Side-chain replacements in a minibinder against an E2 enzyme

The target is an E2 ubiquitin-conjugating enzyme from Rhabditomorpha. The site runs across the face of a β-sheet, with exposed hydrophobic side chains bordered by acidic loops and the acidic end of the chain.

Target sequence: MGEPQASLLLKKQLAELRRLPVEGFSAGLVNDDDIYKWEVLVIGPPDTLYEGGFFKAILDFPKDYPQKPPKMKFVSEIWHPNIDKDGHVCISILHDPGDDKWGYERPEERWLPVHTVETILLSVISMLADPNFESPANVDAAKMQRENYAEFKKRVAACVRKSQEE

The starting binder, 64 residues with two helices at the interface: MSRRQIARKMLFRLVAMYRYLIFLKKRMKKTKNPKKKRRIRREYLRMKKIYKRKLEKFERFLRQ

The predicted pose of the binder on its target:
């Protein structure tokens, strides 16, 4: 009775993902007692350098979800221009329109309350296949991909193999 | 972390890997290019070996 909107919505989304699993990721809770903290495995998309990777990430939902986006952090090592060295995913869909930090992004590309865990994770999968080089979160990864693609490929392949052994 | 929680996390990854193996089998069946089909088959066999090793580790953990 009086259960928060965020909690009800997240329980519904978790139930839907369990009923109809989505290709490309698996999702669950870090602790069954906390609907606000999810663990996910993002599967590297076919025909990309990340193919076959099993990258673990945490989604941390705010209490005012869906008005505010969750934060997403990879705990598996992954080398990608839009994932910083601490593992934080930096894509526009996860950025609040009212946050001045991301003012250079178009508002329609930022967080909208209609987004779900599924749409978030599909956007992350798309990011793996098609990185954004305009404002990289990992400048060294972006530079390596532009200037030393052979080394970039080796670094990503090592991440893929490591993720499979985790 | 409790033993139950550890086992649940191991199973979570095993299930994801099993689903990926099924995906690779379907992709191999749909792929007509022999060179690409052989690459998918190699990936399938490699991932199956990793999966079986992790399944054995999980079974050992449960016996402790």
């Amino acid at each position: 009775m009086g259960e928060p909107q965020a909690s009800l919505l997240l329980k519904k989304q978790l139930a839907e993902l369990r009923r109809l699993p989505v290709e490309g990721f698996s999702a669950g809770l870090v602790n069954d007692d906390d609907i606000y903290k999810w663990e996910v495995l993002v599967i590297g998309p076919p025909d990309t350098l990340y193919e076959g990777g099993f990258f673990k990430a945490i989604l941390d939902f705010p209490k005012d979800y869906p008005q505010k986006p969750p934060k997403m952090k990879f705990v598996s090592e992954i080398w990608h221009p839009n994932i910083d060295k601490d593992g934080h995913v930096c894509i526009s869909i996860l950025h609040d329109p009212g946050d001045d930090k991301w003012g250079y992004e178009r508002p329609e590309e930022r967080w909208l309350p209609v987004h779900t865990v599924e749409t978030i994770l599909l956007s992350v999968i798309s990011m793996l296949a098609d990185p954004n080089f305009e404002s990289p979160a990992n400048v060294d990864a972006a530079k390596m991909q532009r200037e030393n693609y052979a080394e970039f490929k080796k670094r990503v392949a090592a991440c893929v193999r490591k993720s499979q052994e985790e | 972390m409790s033993r139950r929680q550890i086992a649940r996390k191991m199973l979570f990854r095993l299930v994801a890997m099993y689903r990926y193996l099924i995906f690779l089998k379907k992709r191999m069946k749909k792929t007509k290019n022999p060179k690409k089909k052989r690459r998918i088959r190699r990936e399938y066999l490699r991932m199956k070996k990793i999966y079986k090793r992790k399944l054995e580790k999980f079974e050992r953990f449960l016996r402790q």

All structures and binding outcomes here are computed, not measured. Each design is made from, and compared with, the best so far, called the parent.

The first design is Y20W+F23M+R27K+K36E. The binder's Tyr20 lies against target Ile43, Gly52 and Phe54, and its Phe23 against Pro46; its Arg27 and Lys36 pair with target Asp47, the arginine also with Glu51. Swap these in and the binder is predicted to end up weaker. Trp20 spreads onto target Pro46 and Glu51, but the salt bridges from positions 27 and 36 vanish, plausibly outweighing the added packing.

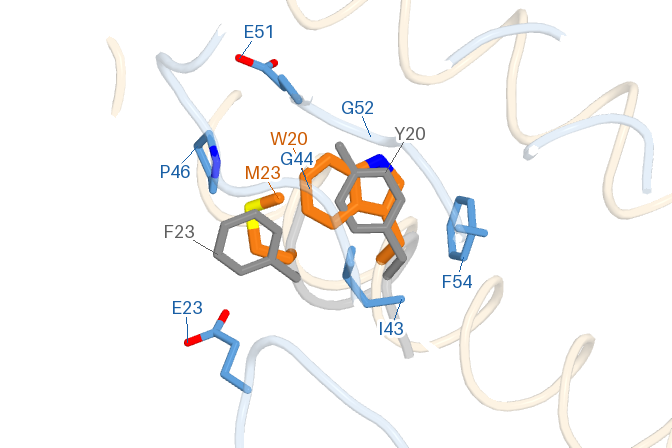
Y20W and F23M near target Ile43, Pro46 and Phe54, with old side chains gray, new ones orange and target residues blue. Dashes in these pictures mark polar contacts in a single prediction; only those that persist from model to model count as bonds in the text.

K54H replaces a lysine that hydrogen-bonds to the backbone of target Glu165 and Glu166. It probably makes little difference to modelled binding. Histidine still rests on Glu165 and bonds to Glu166, which seems sufficient. The parent stays.

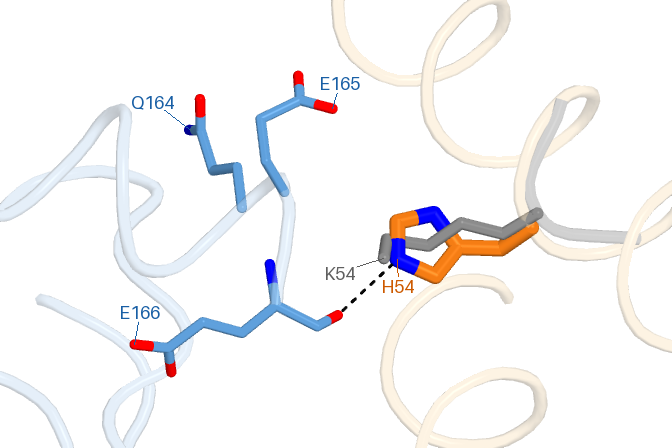
K54H beside target Gln164, Glu165 and Glu166.

R53Y replaces an arginine salt-bridged to target Glu165. This variant loses predicted affinity. Tyrosine finds no steady partner, suggesting that the charge pair matters.

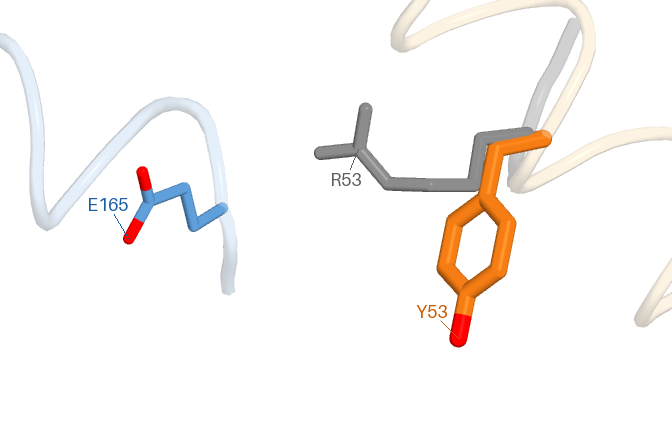
R53Y beside target Glu165.

R8Y+M17I+M47I+K54Y changes an arginine paired with target Asp32, two methionines on target Phe54, and the lysine holding the target's tail. The modelled variant engages far less strongly than the parent. Both isoleucines still reach Phe54, but the tyrosines only graze the target, and binder Arg13 loses its salt bridge to target Glu166. The polar losses are the likelier cause.

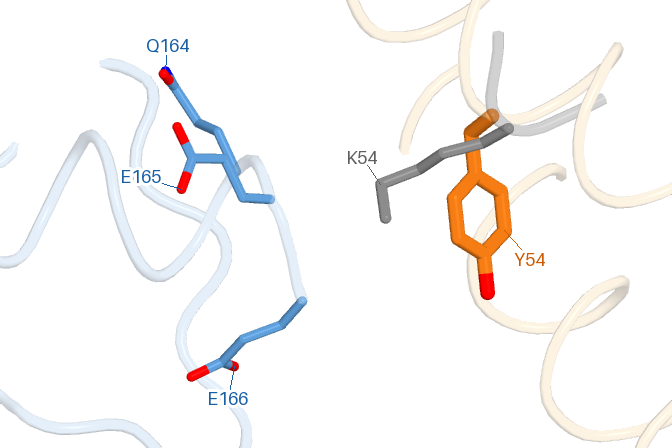
K54Y near target Gln164, Glu165 and Glu166.

In F12Y+M17K+K36L+I50M, the old phenylalanine covers target Ser26, Ala27, Glu39 and Leu41; the methionine meets Phe54, the lysine pairs with Asp47, and the isoleucine skims the tail. Computation places this design far below the parent, with no reliable docking. Added polarity over the sheet may be responsible, though no replacement is isolated.

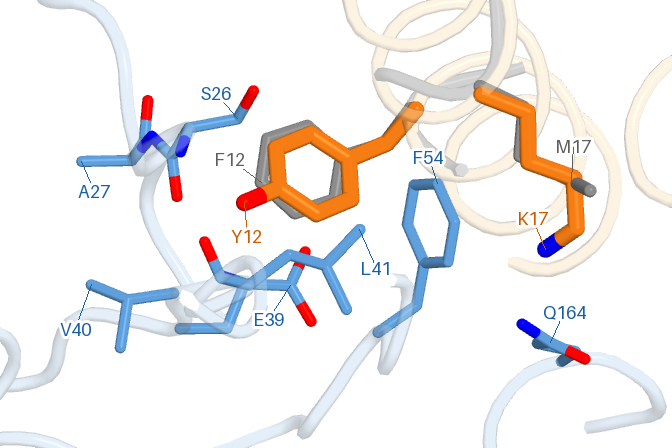
F12Y and M17K, laid onto the parent's pose, near target Ser26, Leu41 and Phe54.

R13E+Y20L+R27N+K54H alters binder Arg13, which lies on target Leu41, bonds to the backbone of Ser163 and Glu166, and pairs with the latter's charge. The other positions touch the hydrophobic patch, the Asp47 loop and the tail. Predicted affinity is severely compromised, and the binder's placement becomes uncertain. Stripping positive charge from an interface with so many acids is a plausible cause.

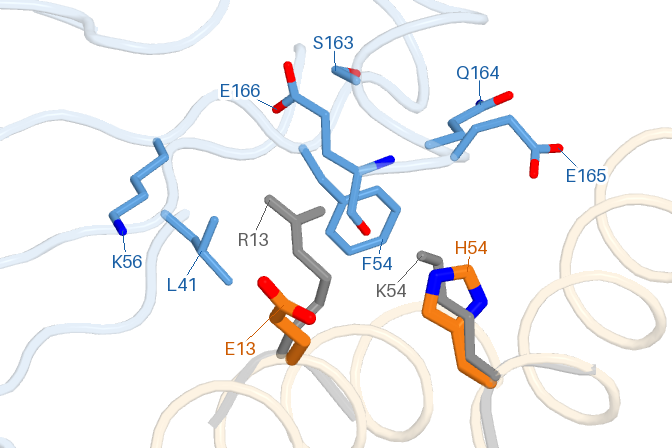
R13E and K54H, laid onto the parent's pose, near target Leu41, Glu165 and Glu166.

R8K+F12L+R13L+R53K changes the partners of target Asp32, the sheet, Glu166 and Glu165, respectively. With these in, the binder is expected to end up much weaker. Lys8 keeps its salt bridge, but Lys53 does not. Leu12 reaches only target Ser26, and Leu13 lies on target Leu41 and Phe54 without holding the tail. Both packing and polar anchoring appear to suffer.

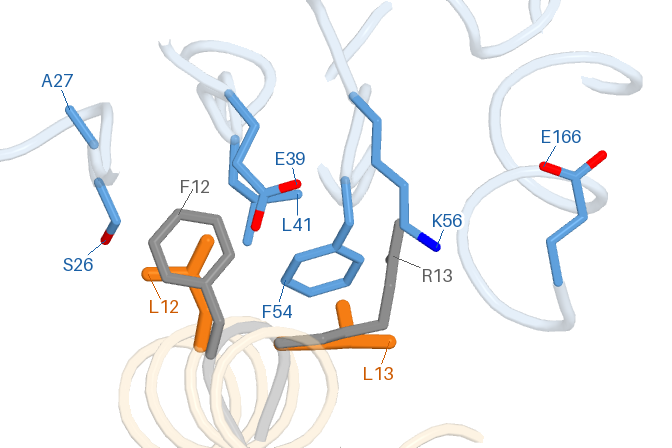
R13L and F12L near target Ser26, Leu41, Phe54 and Glu166.

R13H alone replaces the arginine spanning target Leu41 and the tail. It is predicted to impair binding greatly. Histidine keeps only Leu41, presumably lacking the reach and charge to hold Ser163 and Glu166.

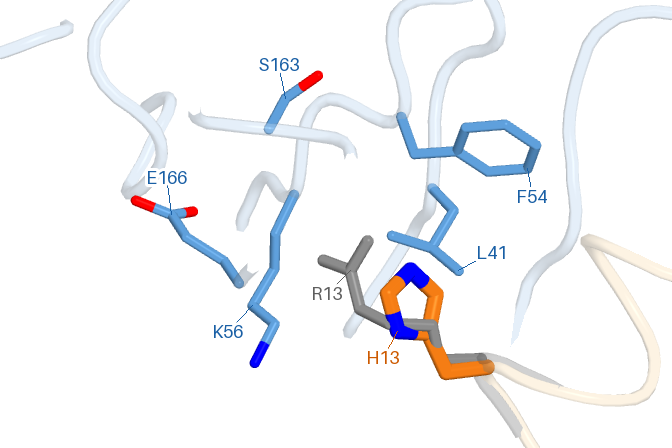
R13H among target Leu41, Ser163 and Glu166.

R46N replaces an arginine hydrogen-bonded to target Gln164. The variant gains predicted affinity and becomes the parent. Asparagine hardly reaches Gln164, while binder Glu43 now settles against target Glu51. These contacts do not readily explain the gain.

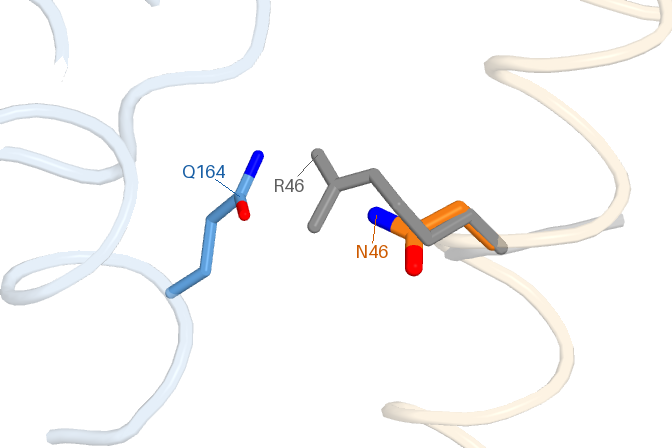
R46N beside target Gln164.

K54Y, now on its own, replaces the lysine bonded to the backbone of target Glu165 and Glu166. The variant is modelled to engage much less strongly than the parent. Tyrosine merely brushes Glu166, and binder Arg13 again loses its salt bridge. Since histidine is tolerated here, lost hydrogen bonding or excess bulk is a better explanation than lost charge.

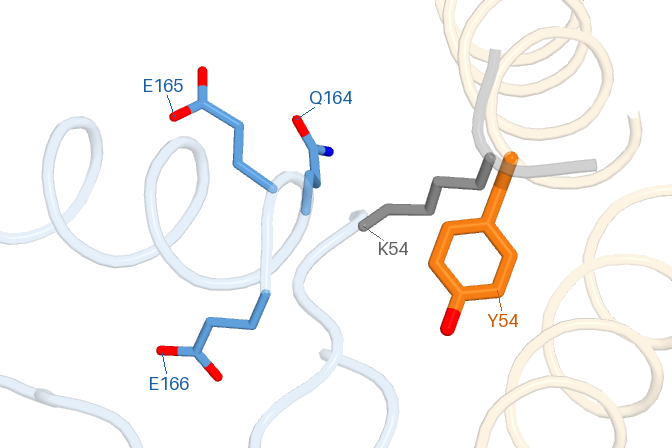
K54Y beside target Gln164, Glu165 and Glu166.

K9R+F12W+Y20M+R53N changes the salt-bridge partners of target Glu39 and Glu165, along with both aromatics on the sheet. The calculation puts it far below the parent. No dependable complex emerges, so there are no contacts to explain the loss.

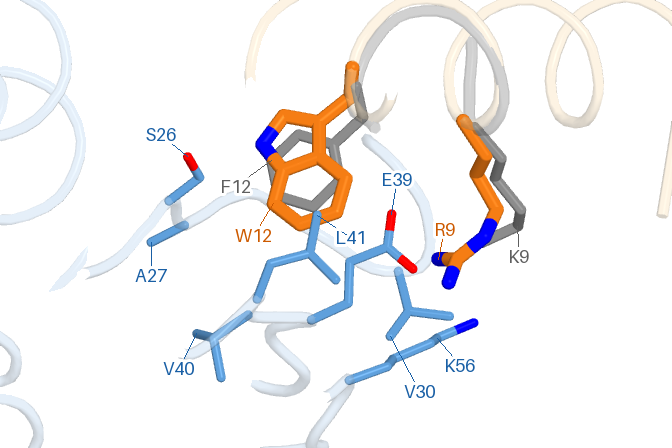
F12W and K9R, laid onto the parent's pose, near target Ser26, Val30 and Glu39.

In R8K+E43L+M47I+K49R, the old arginine pairs with target Asp32, the glutamate sits against target Glu51, the methionine touches target Phe54 and Gln164, and the lysine has no lasting contact. Predicted affinity is improved, and all four carry forward into the new parent. Lys8 and Ile47 keep their predecessors' partners, Arg49 stays free, and Leu43 rests on target Glu51 and Gly52. Relief of the repulsion between glutamates is an attractive explanation, but it is not tested alone.

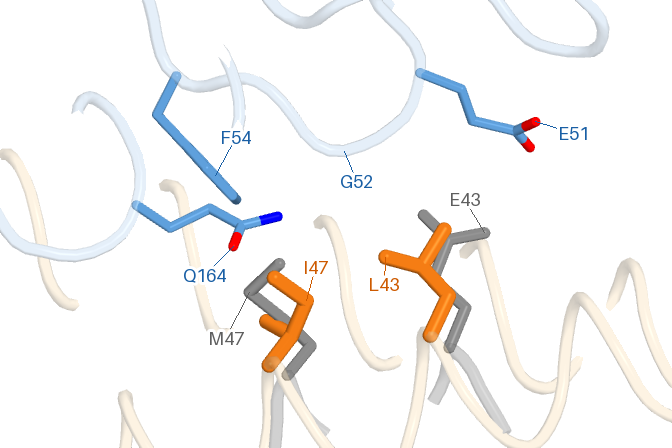
M47I and E43L near target Glu51, Gly52, Phe54 and Gln164.

F12H+M17Y+R27I+I50Y changes two residues on the sheet, the arginine paired with target Asp47 and Glu51, and an isoleucine now against target Gln164 and Glu165. Make these replacements and the predicted binder is far weaker, with no well-defined placement. Disturbed packing and lost charge pairing could both contribute.

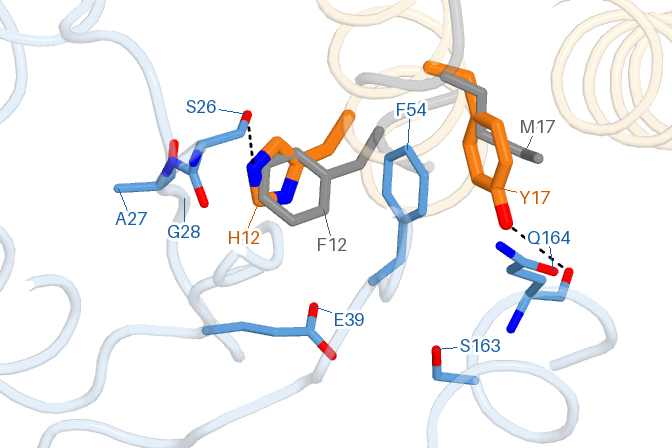
F12H and M17Y near target Ser26, Glu39 and Phe54.

K9P+F12I+N46Q+K54D replaces the lysine holding target Val30 and Glu39, the phenylalanine on the sheet, and two residues bonded to the tail. It probably impairs binding severely, by the calculation. Gln46 keeps the bond to target Gln164, but Pro9 loses its polar contacts, Ile12 misses target Leu41, and Asp54 lets go. Proline may also strain the helix, and the acidic tail should repel aspartate.

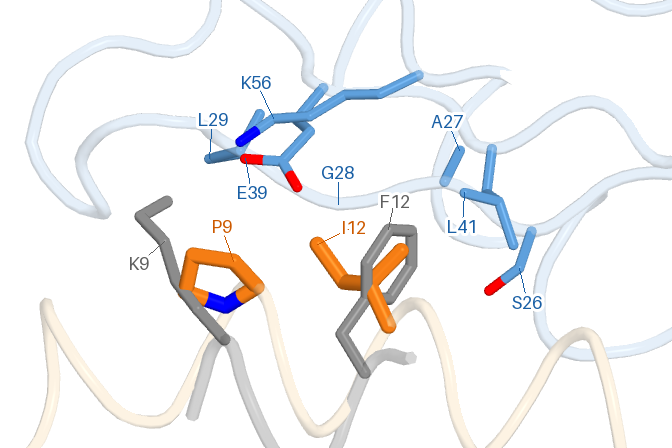
F12I and K9P near target Ser26, Gly28, Glu39 and Leu41.

K9L+F12K+Y20L+R27L changes the basic partners of target Glu39, Asp47 and Glu51, plus both sheet-facing aromatics. This variant loses a great deal of predicted affinity and cannot be placed with confidence. Putting leucines opposite acids and a charge on a packing surface likely mismatches the site.

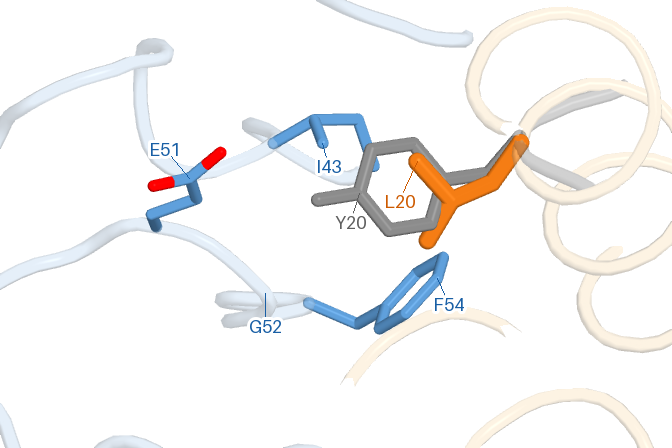
Y20L, laid onto the parent's pose, near target Ile43, Gly52 and Phe54.

R13D replaces the arginine that holds target Leu41, Ser163 and Glu166. In the model, the variant engages less strongly than the parent. Aspartate gives up those contacts but forms a salt bridge with target Lys56. That may explain a milder loss than with histidine, although the parents differ.

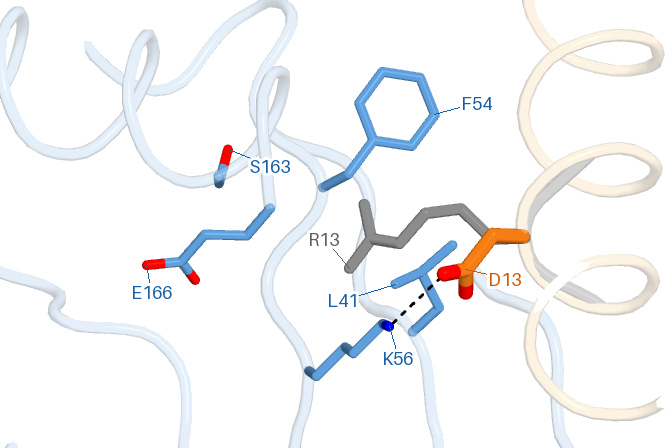
R13D among target Leu41, Lys56 and Glu166.

F12V+R13W+R19L+I50N changes the phenylalanine on the sheet, the arginines bonded to target Glu166 and Ser26, and the isoleucine against the tail. Computation ranks it far below the parent. Asn50 keeps its packing and Trp13 lies on target Leu41 and Phe54, but Val12 scarcely meets the target and Leu19 disengages. Poorer sheet coverage and the missing arginine bonds are the likely costs.

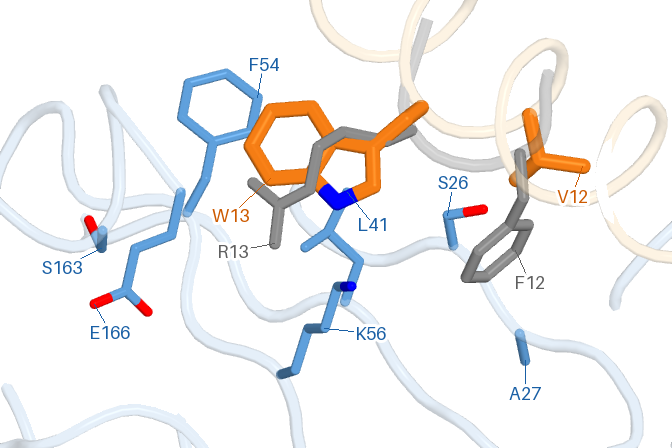
R13W and F12V near target Ser26, Leu41, Phe54 and Glu166.

The best design overall carries R8K+E43L+R46N+M47I+K49R. It is predicted to bind far better than the start, with a confidently modelled interface.

Final sequence: MSRRQIAKKMLFRLVAMYRYLIFLKKRMKKTKNPKKKRRIRRLYLNIKRIYKRKLEKFERFLRQ

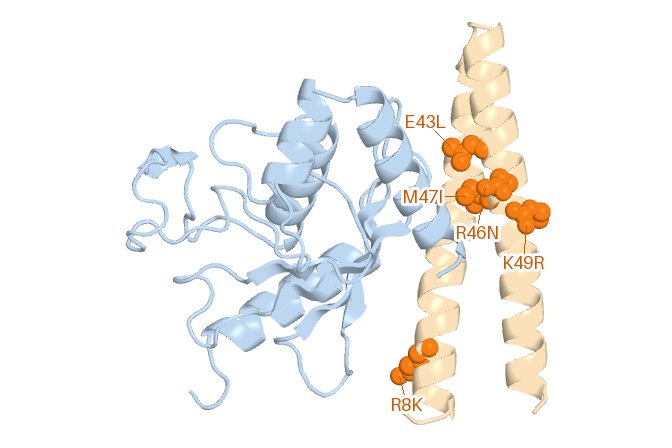
The final complex, with the target pale blue, the binder pale orange and side chains that differ from the start as orange spheres.

The predictions favor a hydrophobic center ringed by positive charge. Binder Phe12 and Tyr20 cover the sheet, while Met17 and Ile47 meet target Phe54. Every design replacing either aromatic fares worse, though always with other changes alongside. Around them, binder Lys8 and Lys9 pair with target Asp32 and Glu39, and binder Arg27, Lys36 and Arg39 meet the target's Asp47 and Glu51 loop.

The clearest evidence concerns the target's acidic tail, which favors arginine at binder positions 13 and 53 and a side chain at 54 that bonds to its backbone, either lysine or histidine. Asparagine is preferred to arginine at 46, and leucine at 43 belongs to a favorable combination. The things to avoid are tyrosine at 53 or 54, histidine or aspartate at 13 and, on evidence from combined replacements, acids facing the target's acids or charges in the hydrophobic center.